Side-chain requirements of a minibinder against tubulin-specific chaperone A

The starting design is a 67-residue minibinder that lays its second helix along a helical face of tubulin-specific chaperone A from Neoptera, with the loop at each end of that helix also reaching the target. All structures and binding changes described here are computed from predicted interfaces, and none is measured.

Target sequence: MSDPRLRQLTIKTGVVKRLSKEKVVYEKEVVTQQNRIDKLKASGSDDHVLRKQEEVLQESMMMIPDCQRRLAKAHEELSEMIKNEEELKETEQYQAAVAALEDAKVNLPQKITA

Starting design: SDFERLSPSAQRLVRSFAATIADYGYEEDVRHKLQHAEIQARRLMFPESAPRALEEVAEALIRRIRQ

Backbone model:
């Protein structure tokens, strides 16, 4: 099917799924980079090498909130598309989008709703 | 080209990146992955020719997406 809306559903679903997975990956990478820096310090690595690796750590740490912001935006855009395209609800692309929205909720910035 | 001058390990990074984004259809998603790949190149202490090769690959795909 060459319906442009199905293509857009597939693209936006992919973005949500990738950003959700990447948030978890960045969290793991920050821990790994911290451990690497600790090992480099213990082995007496050159100050230039350590400074470069600490800059990488800072950049990696900033990827987490950036990824969450992008995920929230992508999640909202896909949710709006699902609302506006209910005539596509029987397609595999639509159903995959709904599932991806649900799966990604755990990685969204949390909002207190008491 | 910058790619051909890279070490084999840097070439593997660039090829892995290209394979990862090959089927992306969203420009901002490509730029996000580019940012991550550049962080990895700096972590591995690759020369700046590796980030430049990564940027060249990303821009080629972005041009195709914009069509």
């Amino acid at each position: 099917m060459s319906d442009p809306r199905l293509r857009q559903l597939t693209i936006k679903t992919g973005v949500v799924k990738r950003l959700s997975k990447e948030k978890v990956v960045y969290e793991k990478e920050v821990v790994t980079q911290q451990n690497r820096i600790d090992k480099l310090k213990a082995s007496g690595s050159d100050d230039h090498v350590l400074r470069k690796q600490e800059e990488v750590l800072q950049e990696s740490m900033m990827m987490i909130p950036d990824c969450q912001r992008r995920l929230a935006k992508a999640h909202e855009e896909l949710s709006e598309m699902i609302k506006n395209e209910e005539e596509l609800k029987e397609t595999e692309q639509y159903q995959a989008a709904v599932a991806a929205l649900e799966d990604a909720k755990v990685n969204l910035p949390q909002k207190i709703t008491a | 080209s910058d790619f051909e001058r890279l070490s084999p390990s840097a070439q593997r990074l660039v090829r892995s990146f290209a394979a990862t984004i090959a089927d992306y259809g969203y420009e901002e998603d490509v730029r996000h992955k580019l940012q991550h790949a550049e962080i990895q190149a700096r972590r591995l202490m690759f020369p700046e020719s590796a980030p430049r090769a990564l940027e060249e690959v990303a821009e080629a795909l972005i041009r195709r997406i914009r069509q």

At one end of the interface, binder Y24 rests on target R18, and binder Y26 on target I11 and V15. Along the helix, binder E28, D29, K33 and R42 form salt bridges with target R70, R18, E22 and E59, respectively. In the middle, binder H32 and H36 meet target Y26, while binder Q35 and I39 lie against target M63. At the far end, binder R43 touches target V56 and binder M45 touches target K52. Each mutant is made from, and compared with, the best design so far, called the incumbent.

The first mutant, H32L, replaces a binder histidine that lies against target L19, Y26, C67 and R70 and hydrogen-bonds to target E22 and Y26. In the complex, this is predicted to be a strongly affinity-reducing change. The mutant cannot be placed reliably on the target. Leucine offers bulk without hydrogen bonds, which probably suits this partly polar site poorly.

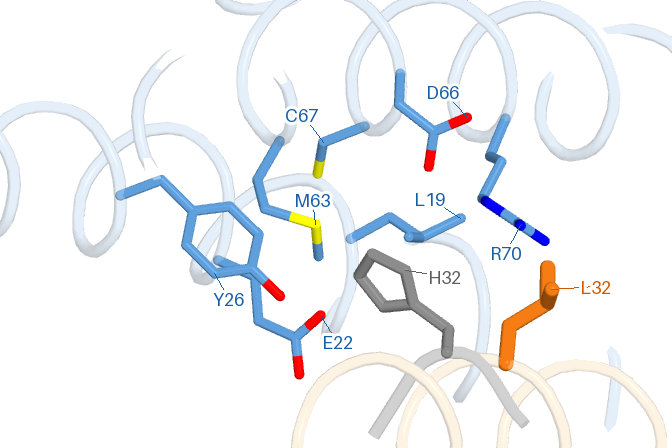
H32L laid onto the earlier pose near target L19, E22, Y26, C67 and R70, with the old side chain gray, the new one orange and target residues blue. Each close-up shows one of several predicted models, with close polar atoms joined by dashes; a bond that most other predictions lack is treated as absent in the text.

R42L removes the binder arginine that pairs with target E59. Given this mutation, the binder is expected to fall far short of the incumbent in binding the target. No dependable arrangement of the complex emerges, suggesting that the charge pair helps hold this end of the helix.

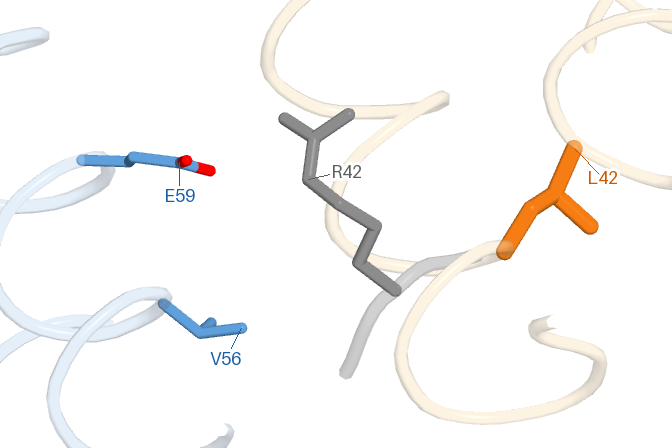
R42L laid onto the earlier pose, beside target V56 and E59.

E38K reverses the charge of a residue in the binder's second helix that has no steady contact with the target. It seems to enhance predicted affinity greatly, and the mutant becomes the incumbent. The lysine also finds no lasting partner, but contacts shift elsewhere. Binder Y24 gains a hydrogen bond to target E22, while binder H32 gives up its contact with target L19 and its bond to E22 for packing on M63 and a bond to D66. A more positive helix may better suit the acidic target residues E59 and D66, although no direct contact establishes this.

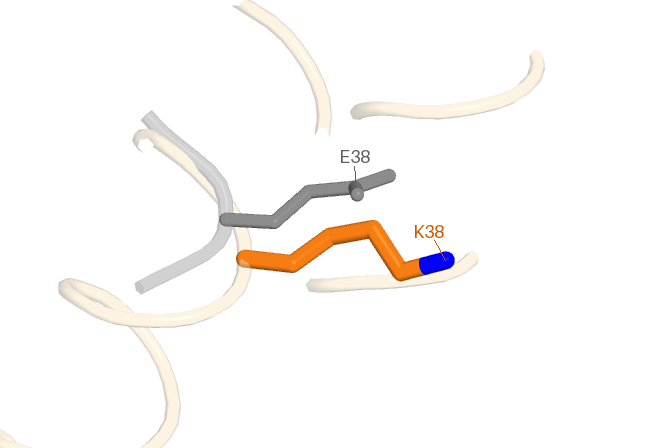
E38K, with no target residue close enough to be drawn.

R42L is next made on the E38K background, where the arginine still pairs with target E59. By the prediction, it probably impairs binding severely. The binder adopts a different pose, in which the leucine has no consistent contact with the target. The added lysine apparently cannot stand in for the lost salt bridge.

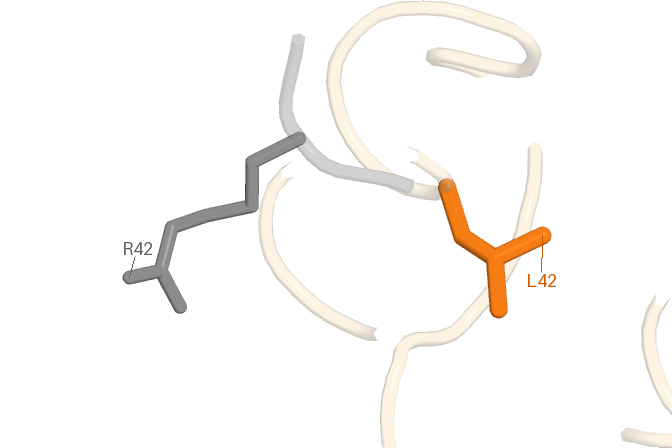
R42L with the old binder laid onto the new pose and no target residue close enough to be drawn.

D29I puts a branched hydrocarbon in place of the binder aspartate, which in the incumbent bridges to target R18 and R70. The change is computed to be roughly affinity-neutral and is not kept. The isoleucine settles against target V15 and L19. Binder Y26 gains a hydrogen bond to target K12 and binder K33 packs against target E22, while binder Y24 loses its bond to that glutamate. Nonpolar packing plausibly makes up for the missing charge pairs.

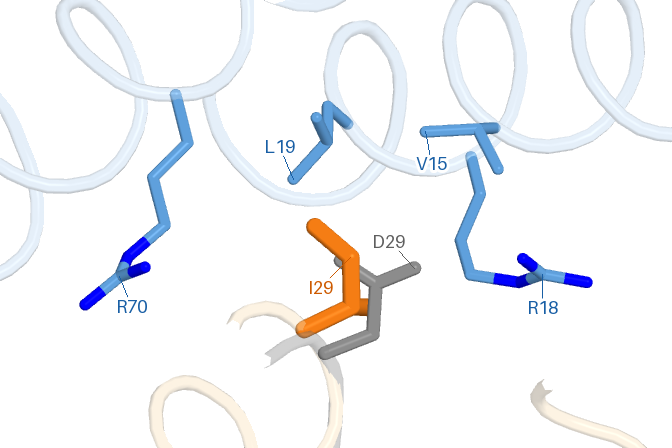
D29I among target V15, R18, L19 and R70.

I39Y introduces a large aromatic side chain where the binder's isoleucine fits against target E59 and M63. The mutant is expected to bind far less well than the incumbent. Its position on the target is uncertain, perhaps because the ring is too large for the space between the helices.

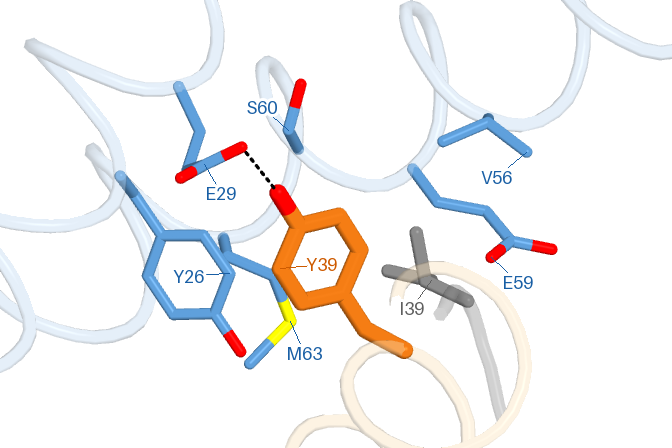
I39Y with target Y26, E29, V56, E59, S60 and M63.

Y24N shortens the binder loop residue that covers target R18 and hydrogen-bonds to target E22. This seems to diminish modelled affinity sharply. The asparagine makes no lasting contact, binder Y26 leaves target I11, and binder H32 loses its bond to target Y26 and its packing on D66. The tyrosine ring may therefore steady the neighbouring interface as well as cover the arginine.

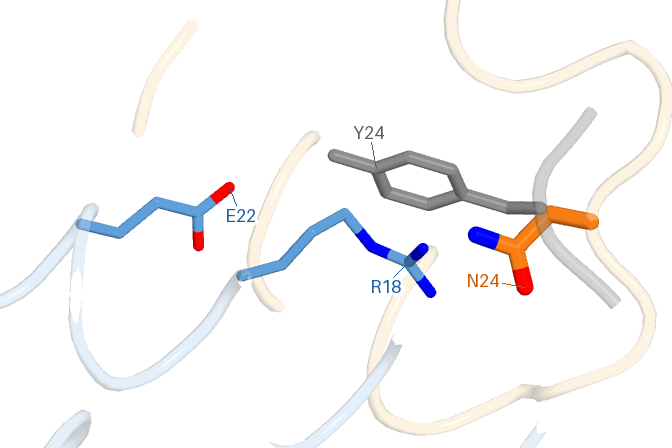
Y24N beside target R18 and E22.

I39E places a negative charge at the binder position that touches target E59 and M63. It probably impairs binding, and the computed loss is large. No reliable pose is found. A carboxylate here would likely be repelled by target E59 and make a poor partner for the methionine.

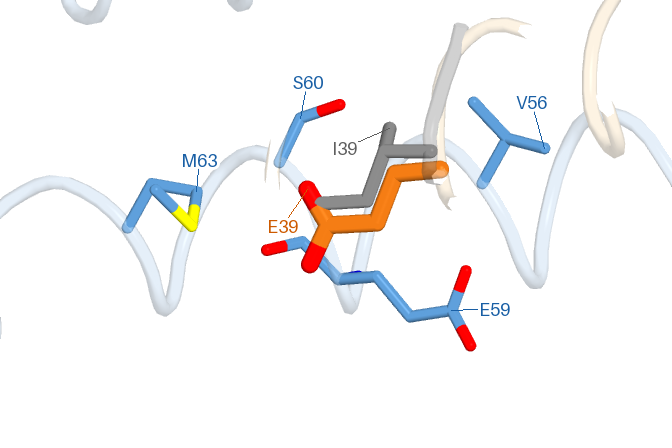
I39E laid onto the earlier pose, with target V56, E59, S60 and M63.

K33L exchanges the binder lysine paired with target E22 for an uncharged side chain. For the bound complex, this is predicted to be a heavily affinity-reducing change. The binding geometry is left unresolved, but the simplest inference is that target E22 needs a positive partner, which leucine cannot supply.

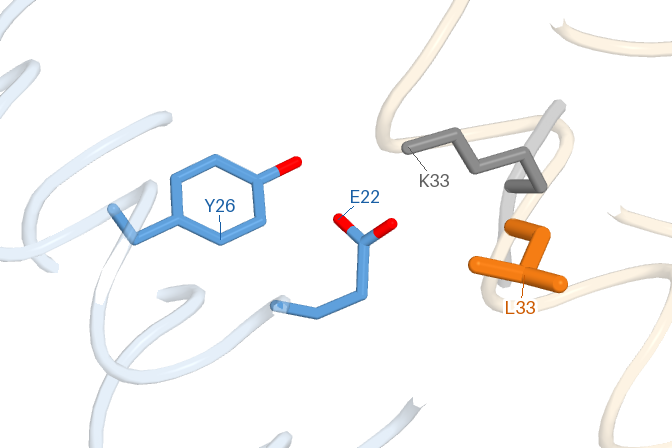
K33L beside target E22 and Y26.

R42E turns the binder's partner for target E59 into another glutamate. The mutant is expected to fall well below the incumbent in binding, a large loss, and it cannot be positioned with confidence. Repulsion may contribute, though the results with leucine suggest that losing the arginine is damaging enough.

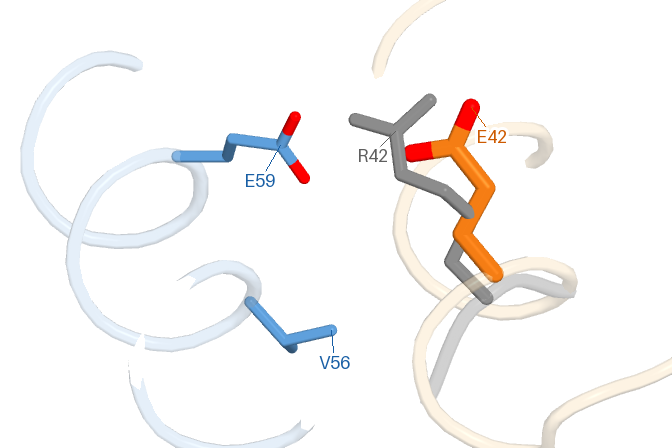
R42E laid onto the earlier pose, beside target V56 and E59.

D29E lengthens by one methylene the binder acid that bridges to target R18 and R70. It appears to enhance predicted affinity, and E38K+D29E becomes the incumbent. The glutamate keeps the bridge to target R18, though not to R70, and rests on V15. Binder H32 gains a hydrogen bond to target R70 and stops packing against M63 and D66. The longer side chain may combine the charge pairing of aspartate with some of the nonpolar contact seen with isoleucine.

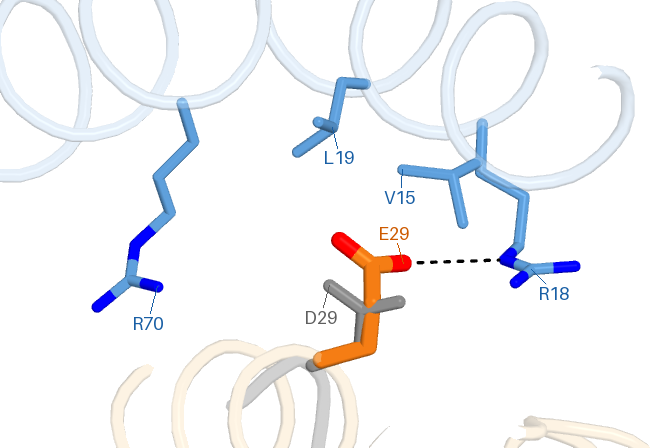
D29E among target V15, R18, L19 and R70.

R63E reverses a charge on the binder's third helix, at a position with no regular target contact. It probably makes little difference to computed binding and is not carried forward. The glutamate likewise engages nothing on the target, consistent with a position outside the interface.

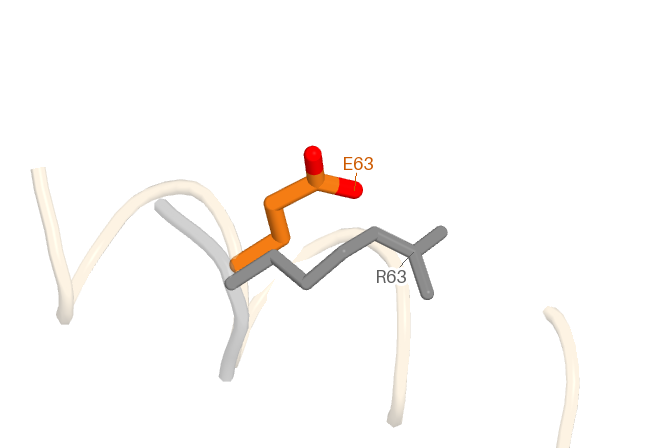
R63E, with no target residue near enough to be shown.

I39N substitutes a polar amide of similar size for the binder isoleucine lying on target E59 and M63. The change is predicted to reduce affinity greatly, and no trustworthy pose results. Since asparagine is neither bulky nor charged, the position seems to need nonpolar character as well as a suitable size.

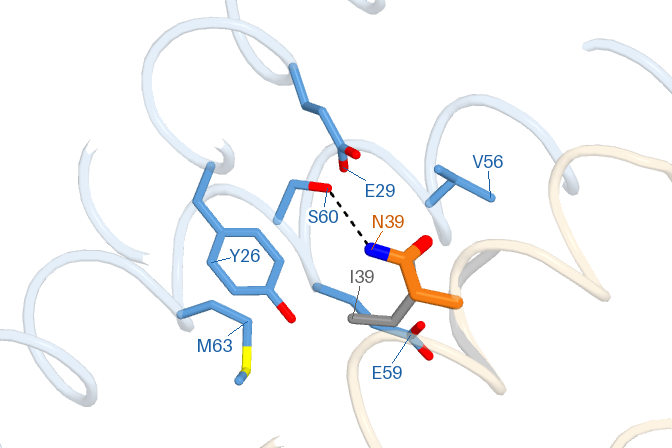
I39N with target Y26, E29, V56, E59, S60 and M63.

Y24Q puts a longer amide than asparagine in place of the binder tyrosine, which in this incumbent simply rests on target R18. Binding is expected to fall far short of the incumbent's. The glutamine has no stable hold on the target, and binder Y26 loses contact with target V15. Both amides thus point to the broad ring as the likely source of support for this loop.

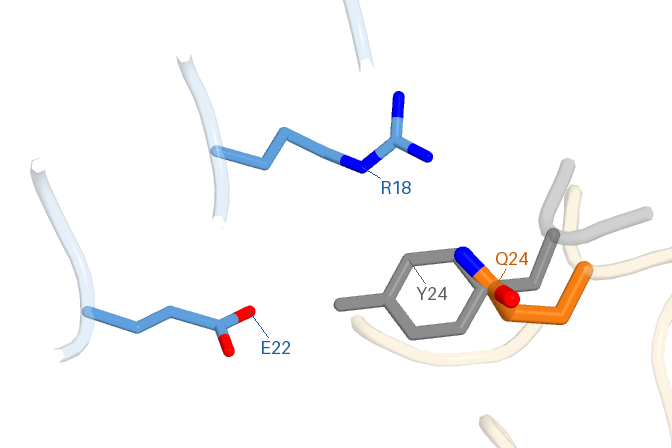
Y24Q beside target R18 and E22.

I39F offers a wholly nonpolar ring in place of the binder isoleucine that meets target E59 and M63. It seems to diminish predicted affinity steeply, and the mutant has no well-defined placement. Together with the tyrosine result, this suggests that hydrophobicity is insufficient without a compact shape.

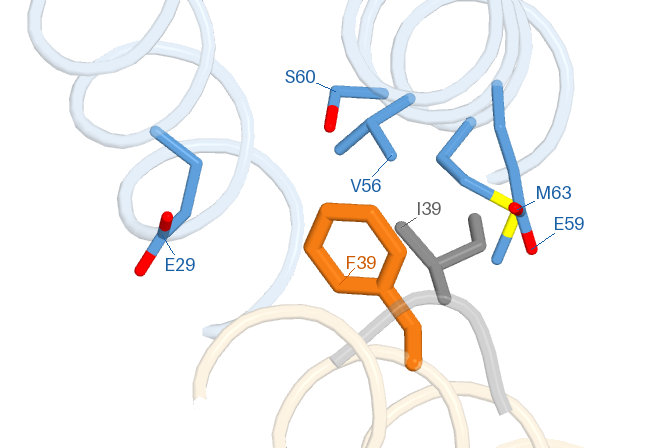
I39F with target E29, V56, E59, S60 and M63.

Q35I replaces the binder glutamine lying against target M63 with a β-branched, nonpolar residue. As modelled, it probably impairs binding severely. The isoleucine still touches target M63, so the contacts do not explain the loss.

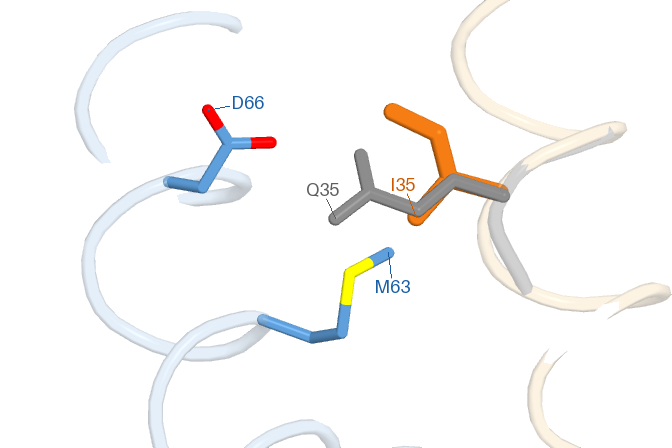
Q35I beside target M63 and D66.

H32S shrinks the binder histidine, which now hydrogen-bonds to target E22, Y26, D66 and R70 and lies against Y26, C67 and R70. This is predicted to be an affinity-reducing change, and the incumbent stays. The serine keeps the bonds to target E22 and R70 but none of the packing. Binder Q40 gains a hydrogen bond to target E29, whereas binder K33 loses its bridge to target E22 and binder I39 parts from target M63. Histidine probably suits the site by providing both polarity and bulk, where serine and leucine each supply only one.

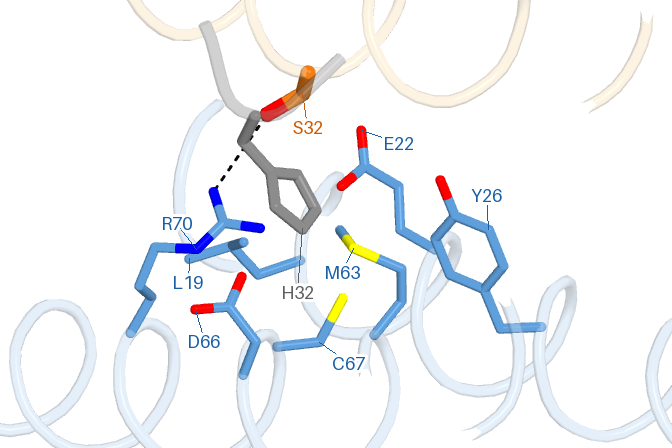
H32S among target L19, E22, Y26, M63, D66, C67 and R70.

The best design overall is E38K+D29E. It has a confidently modelled interface and is predicted to bind far better than the starting design.

Final design: SDFERLSPSAQRLVRSFAATIADYGYEEEVRHKLQHAKIQARRLMFPESAPRALEEVAEALIRRIRQ

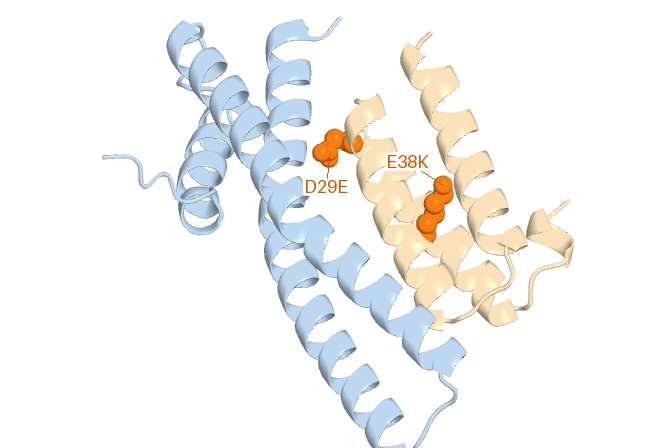
The whole final complex, with the target pale blue, the binder pale orange and the side chains changed by D29E and E38K as orange spheres.

Against this target, the predictions favor a helix that matches the charges along the site and fits closely between them. Binder position 32 is best served by histidine, which both packs and hydrogen-bonds, and position 39 by a compact, nonpolar isoleucine against target M63. Binder K33 and R42 supply positive partners for target E22 and E59. At binder position 29, glutamate is preferred for reaching both target R18 and V15, while isoleucine does about as well as aspartate. The predictions also favor tyrosine at binder position 24, glutamine over isoleucine at 35, and lysine over glutamate at 38, despite its lack of a steady contact. They disfavor aromatic, acidic or amide side chains at 39, amides at 24, leucine or serine at 32, and removal of the positive charge at 33 or 42.